# Editing a minibinder against Pseudoalteromonas TraR

The target is the conjugal transfer protein TraR from Pseudoalteromonas.

Target sequence: MFPSLNIGHNKSQFKANTGRFMSILTHDFEQQVSQALADARRQLLAKLQQASQVHERRLHAKLTNEPESDWVALLSEHLGPEYKDLIIRLERLEATQCQFDLGLFGFCSDCEEPIEPHRLEKDVTTQRCARCDSISRAQLNGHK

Starting binder: MLTVDDLKILLKRTSKAMKLTKEEIKKTKDEEEKKDLKRYYRRLEKMYEMFRNRLYAAQKREKQ

Predicted structure:
Amino acid sequence: MFPSLNIGHNKSQFKANTGRFMSILTHDFEQQVSQALADARRQLLAKLQQASQVHERRLHAKLTNEPESDWVALLSEHLGPEYKDLIIRLERLEATQCQFDLGLFGFCSDCEEPIEPHRLEKDVTTQRCARCDSISRAQLNGHK
Amino acid sequence: MLTVDDLKILLKRTSKAMKLTKEEIKKTKDEEEKKDLKRYYRRLEKMYEMFRNRLYAAQKREKQ
């Protein structure tokens, strides 16, 4: 399929027997991602609001005046390593939500083939199939 | 964190979706369908801006 997102509001267009199962599974994943993203944002704000350092409390106030889509960039720019895991999770959830918006959830970012279902069940934010993930890891290791 | 390559892929896909959606808006006669397409286009614009800003930040980190 073209990443033809002309009518990205109708997810049921992927219906066939297998596609019907994938459509139902995809809806459950979308709800899971939406809830996880909201939870991650709430956890981040609570952590910043209760922080003892002034720069964290100032960042909390700044975030409440910014679109949520700008948060990862702002957080990465201003916060140290104690927030690293939360920022990474937030970014992966956002990227996954964007794949749903594009109609591309469940398809490998590199080769565009379906990602193995067990990989998505283990981590809904998975972006690559097993083969492309292995290639990507080898390239990073080889670069060093 | 998303790599520079990850972000470039996302931007390319988002940009293509924006182009196709804009062309579909021009073809669409039904006002309700056109309104839905325009709302989707605005969502794509926000997505594009988000990834562009992330790409900028990621490229700065690699230069340092």
């Amino acid at each position: 399929m073209f990443p033809s997102l002309n009518i990205g509001h109708n997810k049921s267009q992927f219906k066939a027997n297998t596609g019907r199962f994938m459509s139902i599974l995809t809806h459950d994943f979308e709800q899971q991602v939406s809830q996880a993203l909201a939870d991650a944002r709430r956890q981040l704000l609570a952590k910043l609001q209760q922080a003892s350092q002034v720069h964290e409390r100032r960042l909390h106030a700044k975030l409440t005046n910014e679109p949520e889509s700008d948060w990862v960039a702002l957080l990465s720019e201003h916060l140290g390593p104690e927030y690293k895991d939360l920022i990474i999770r937030l970014e992966r959830l956002e990227a996954t939500q964007c794949q749903f918006d594009l109609g591309l959830f469940g398809f490998c970012s590199d080769c565009e083939e379906p990602i193995e279902p067990h990989r998505l069940e283990k981590d809904v934010t998975t972006q690559r199939c097993a083969r492309c993930d292995s290639i990507s890891r080898a390239q990073l290791n080889g670069h060093k | 964190m998303l790599t520079v390559d990850d972000l470039k892929i996302l931007l390319k896909r988002t940009s293509k979706a924006m182009k196709l959606t804009k062309e579909e808006i021009k073809k669409t006669k039904d006002e309700e369908e056109k309104k839905d397409l325009k709302r989707y286009y605005r969502r794509l614009e926000k997505m594009y801006e988000m990834f562009r800003n992330r790409l900028y930040a990621a490229q700065k980190r690699e230069k340092q």

All structures and binding effects here are computed, so however believable, they remain unmeasured predictions.

## Round 1: E24T

With E24T, the modelled interface is essentially unchanged. Neither glutamate nor threonine at this spot in the binder's first helix makes lasting contact with the target, which probably explains the indifference. The starting design remains the baseline.

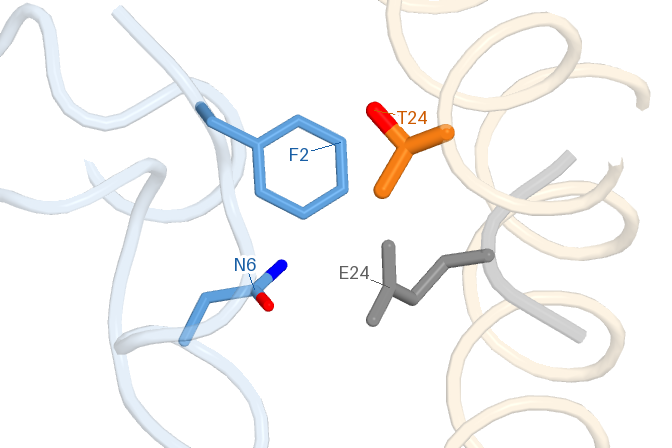
E24T near target F2 and N6, with the old side chain gray, the new one orange and target residues blue. These views use one predicted model apiece and draw its polar contacts as dashes; some don't hold up in repeat predictions, and the text doesn't count them.

## Round 2: L2R+L10W

The modelled interface deteriorates under L2R+L10W. Binder L2, in the N-terminal loop, lies against target E91 and A95 and hydrogen-bonds to E91 through its backbone. Arginine instead meets target L140 and approaches the similarly charged R128. In the first helix, W10 covers target A95, C98, Q99 and L102, but the binder moves and its R54 loses a salt bridge to target E91. Either edit could be responsible, and both are dropped.

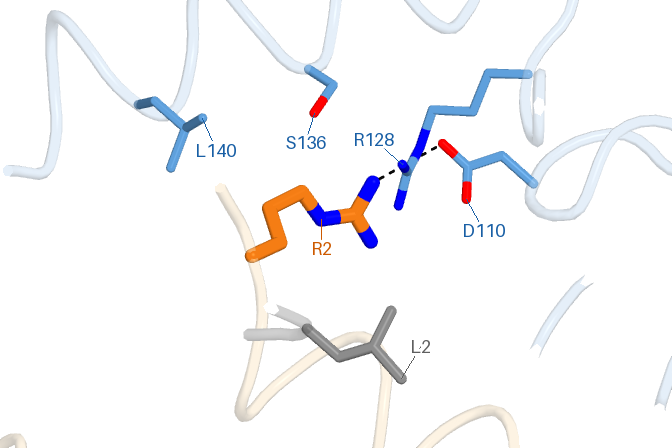
L2R with target D110, R128, S136 and L140, the old binder overlaid on the new pose.

## Round 3: T14V+Y40W

T14V+Y40W improves the modelled interface. Binder position 14 only grazes target L102 either way. In the second helix, Y40 touches target L5 and hydrogen-bonds to the D101 backbone, whereas W40 rests against G8 and D101. A broad indole may suit the backbone that glycine leaves exposed, though valine's share of the gain cannot be separated. Both edits enter the baseline.

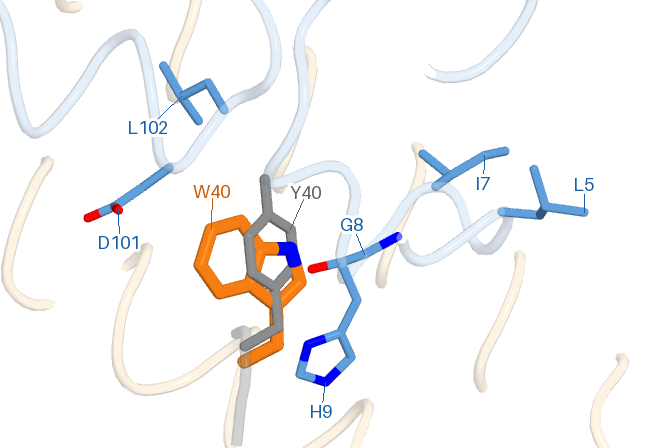
Y40W among target L5, I7, G8, H9, D101 and L102.

## Round 4: D5N+R54N

After D5N+R54N, the modelled interface improves. Binder N5, in the first helix, brushes target R128, where aspartate had no stable contact. In the second helix, N54 keeps arginine's contact with target V72 but gives up the salt bridges to E91 and E94 and a hydrogen bond to the S69 backbone.

The binder resettles, bringing its A17, M50 and R61 to target I7, E94 and S76, respectively. The new seating may outweigh the lost charge pairs. Both edits carry forward.

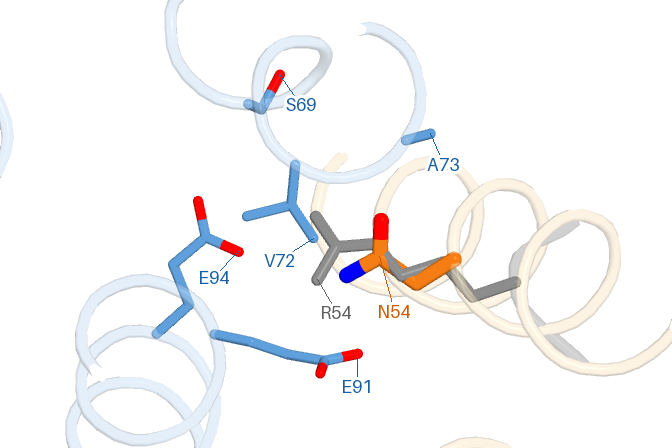
R54N beside target S69, V72, A73, E91 and E94.

## Round 5: R13D

R13D leaves the modelled interface about level. Both side chains reach from the first helix to target L104, although binder A17 loses target I7. The charge reversal suggests that positive charge matters little here in this baseline, which stays as it is.

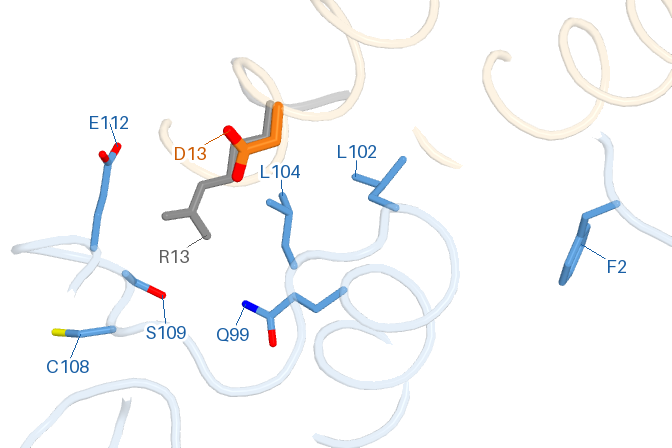
R13D with target Q99, L102, L104, C108 and S109.

## Round 6: N54M

The modelled interface holds steady with N54M. Methionine keeps target V72 and extends to E91. Elsewhere, binder K16 and W40 gain contacts while A17 and R61 lose theirs, so the changes may cancel. N54 stays.

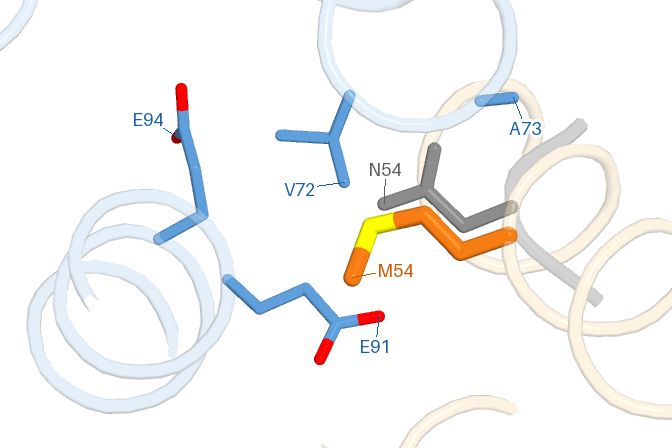
N54M near target V72, A73, E91 and E94.

## Round 7: L2K+W40H

L2K+W40H makes the modelled interface deteriorate sharply. Binder K2 leaves target E91 for a salt bridge with D133, close to the positive R128 and R137. The smaller H40 only skims target D101, where tryptophan covered D101 and L102, and the binder shifts. Charge repulsion and lost aromatic surface are both plausible causes. Neither edit is kept.

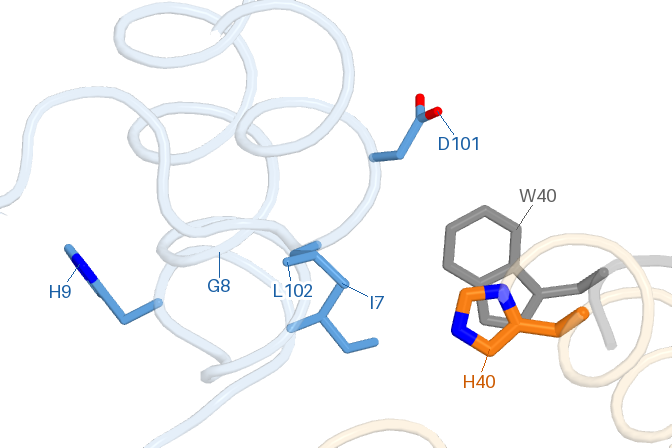
W40H with target I7, G8, H9, D101 and L102.

## Round 8: V14W

With V14W, the modelled interface deteriorates severely. Binder V14 sits just at the edge of target C98 and L102, but the tryptophan variant cannot be placed reliably, so its contacts are unknown. A space that takes threonine or valine may be too tight for an indole. Valine stays.

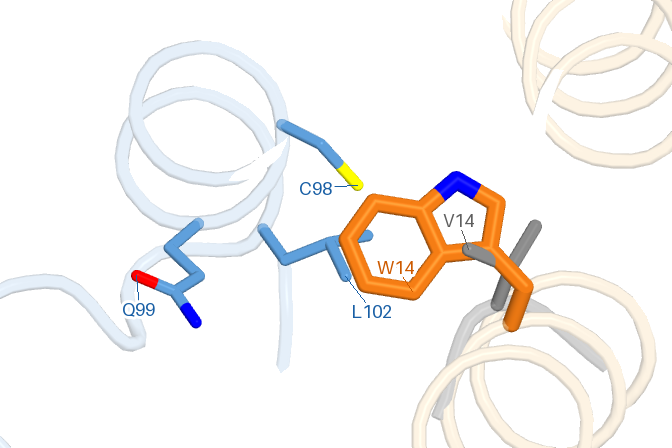
V14W near target C98, Q99 and L102, the variant overlaid on the earlier design's pose.

## Round 9: L10F+L44D

A large deterioration of the modelled interface follows L10F+L44D. Binder F10 presses against target A95, which leucine only grazed. Position 44, in the second helix, stays at the fringe of target L102, now carrying a charge beside that nonpolar residue. The binder moves and its W40 loses target D101. Added bulk or a poorly solvated aspartate could explain this, and both edits are discarded.

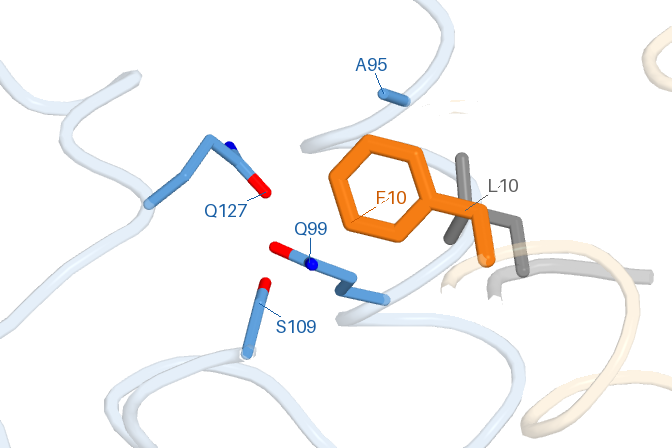
L10F with target A95, Q99, S109 and Q127.

## Round 10: L7M

The modelled interface deteriorates with L7M. In the first helix, methionine makes fuller contact with target E91 than leucine does. Binder L2, L10 and N54 also gain contacts, while A17 loses target I7. These changes do not readily explain the decline. The baseline keeps L7.

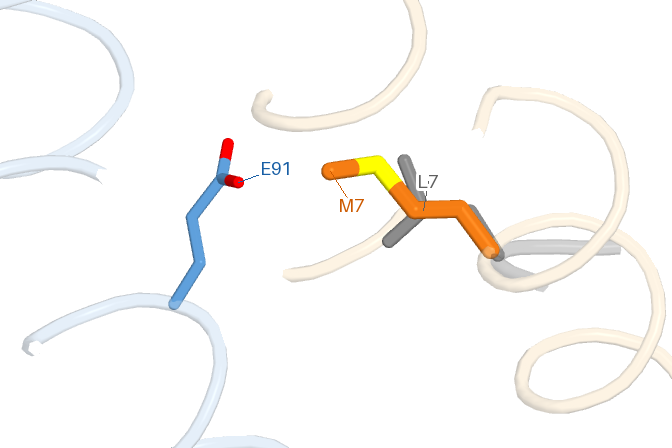
L7M beside target E91.

## Round 11: I9P

I9P improves the modelled interface. Binder I9 only brushes target S109 and D110, while proline sits snugly against S109. Binder N5 gains a backbone hydrogen bond to target R128, and binder R13 bonds to target Q99 and the F107 backbone, although binder A17 and R61 lose contacts.

Proline usually disrupts helices, but this compact ring fairly early in the first helix may let its neighbors settle closer to the target's loops. P9 joins the baseline.

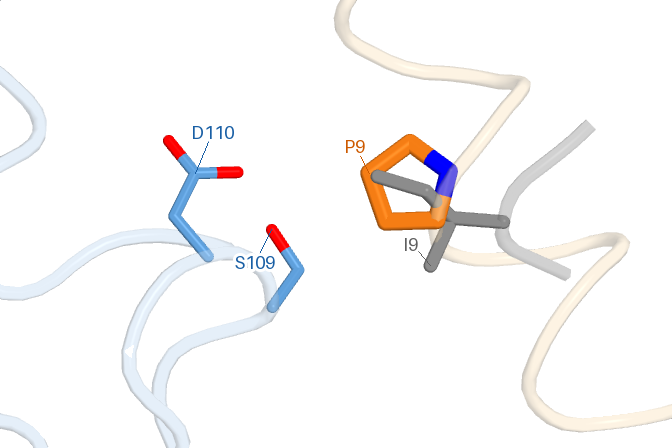
I9P next to target S109 and D110.

## Round 12: L2A

Under L2A, the modelled interface deteriorates heavily. Alanine loses both the side-chain contact and the backbone hydrogen bond to target E91. Binder M1 also comes off target I87 and I88, and binder M47 off C98, despite new contacts from D6 and L10. This lone edit suggests that leucine holds the whole N-terminus in place. L2 stays.

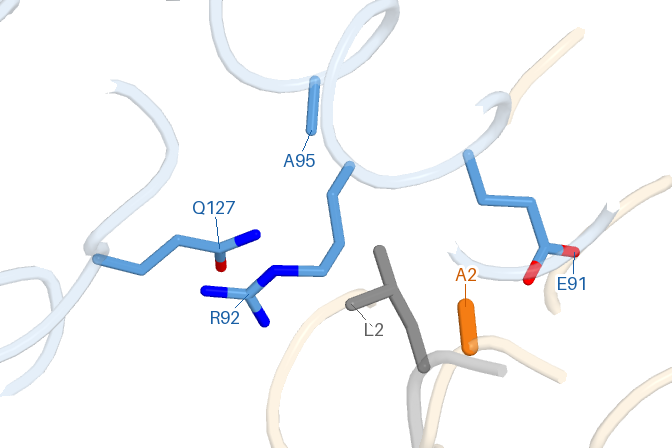
L2A with target E91, R92, A95 and Q127.

## Round 13: L2H+D36S

L2H+D36S causes the modelled interface to deteriorate. Binder H2 trades target E91 for L140, while S36, in the second helix, loses aspartate's contact with target H9. Binder T3 picks up a hydrogen bond to E91, but M1 and M47 shed nonpolar contacts. This resembles the other position 2 variants, though D36S may contribute. The baseline stands.

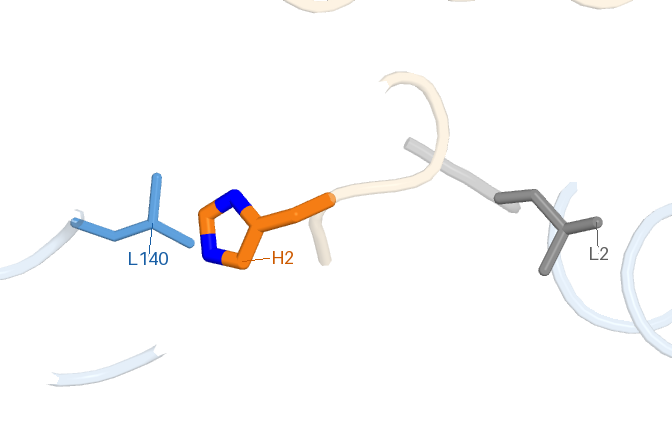
L2H with target L140, the old binder overlaid on the new pose.

## Round 14: N5R+R43K

N5R+R43K makes no appreciable difference to the modelled interface. Binder R5 keeps the backbone bond to target R128, touches S136 and forms a salt bridge with D110, perhaps offset by repulsion from R128. In the second helix, K43 preserves arginine's salt bridge to target D101. Neither edit is adopted.

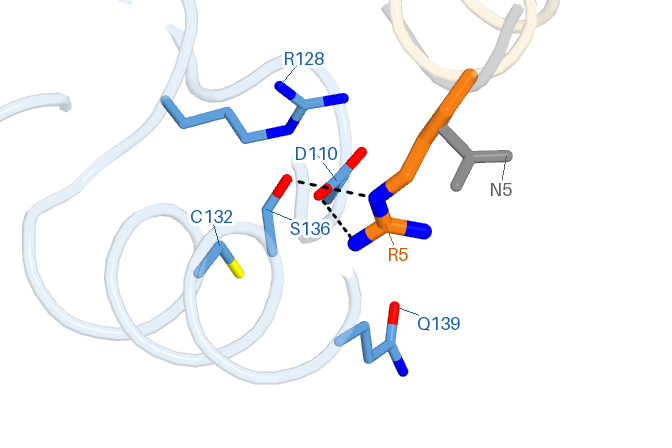
N5R among target D110, R128, C132, S136 and Q139.

## Round 15: M1D+M50F

The modelled interface deteriorates drastically with M1D+M50F. In the baseline, binder M1 nestles against target S76, I87 and I88, and M50, in the second helix, against S69 and E94. The variant has no trustworthy placement. A charge facing the isoleucines could be at fault, as could a rigid ring replacing a flexible chain. Both methionines stay.

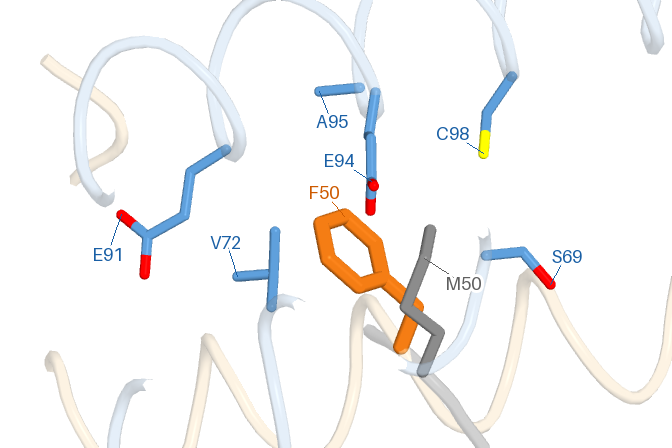
M50F near target S69, V72, E91, E94, A95 and C98.

## Round 16: P9I+L44A

With P9I+L44A, the modelled interface deteriorates markedly. Binder I9 still meets target S109, and A44, like leucine, only skims L102. However, the hydrogen bonds that arrived with proline, from binder N5 and R13, disappear. That fits a positioning role for P9, though alanine may also weaken the packing between the binder's helices. Both edits are dropped.

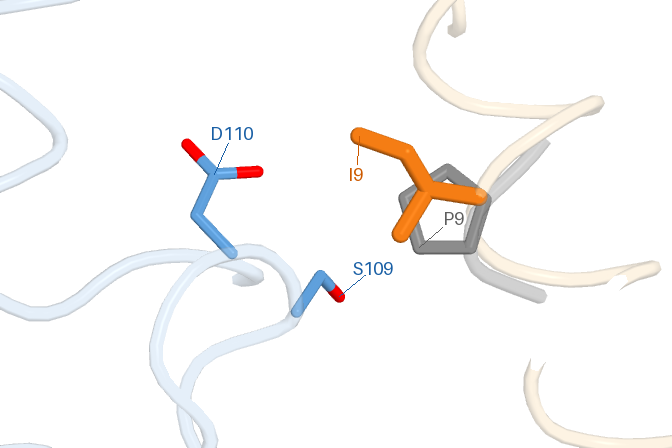
P9I beside target S109 and D110.

## Round 17: K16R+L20M

K16R+L20M leaves the modelled interface much as it was. In the first helix, R16 forms a salt bridge with target E112, where lysine only grazed L5. M20 gives up leucine's contact with target L5 and merely brushes F2. Gain and loss may balance, and the baseline is unchanged.

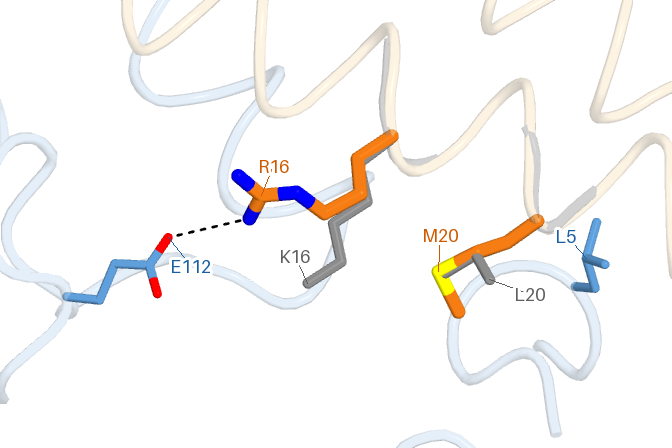
K16R+L20M with target L5 and E112.

## The resulting design

The best design is the round 11 baseline, carrying D5N+I9P+T14V+Y40W+R54N. Its modelled interface is confidently predicted and greatly improved over the start.

Final binder: MLTVNDLKPLLKRVSKAMKLTKEEIKKTKDEEEKKDLKRWYRRLEKMYEMFRNNLYAAQKREKQ

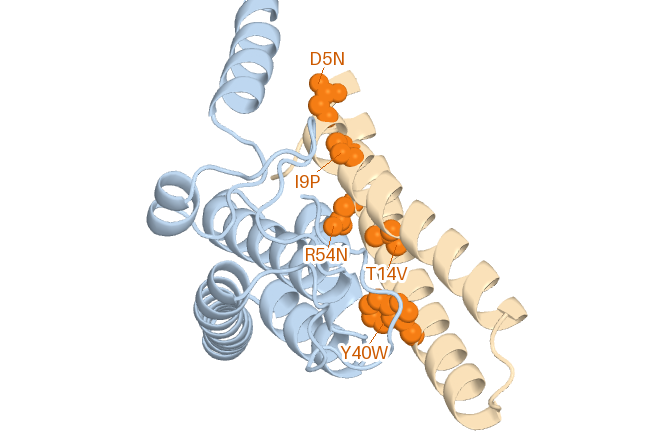
The final complex, with the target pale blue, the binder pale orange and side chains that differ from the start as orange spheres.

## What this target wants from a binder

The predictions favor a nonpolar binder N-terminus, with M1 against target I87 and I88 and L2 against E91. Every variant replacing L2 fares worse, including alanine alone.

Along the first helix, they favor proline at 9 against target S109 and a modest side chain such as valine at 14. Binder D6 pairs with target R128, while N5 and R13 supply hydrogen bonds. Charge reversal at 13 is tolerated, but is tested only before P9 arrives.

In the second helix, the favored design has a large aromatic at 40, spanning the target's N6 to H9 loop, D101 and L102. A positive residue at 43 pairs with target D101. Binder M47 and F51 cover the patch around target C98, and M50 meets S69 and E94. At 54, asparagine and methionine serve about equally against target V72.

The predictions argue against tryptophan at 14 and methionine at 7. They also cast doubt on aromatics at 10 or 50, aspartate at 1, histidine at 40, serine at 36 and replacing L44, all seen only in paired edits. Extra salt bridges alone are a poor guide to predicted binding, as several variants gain one without improving.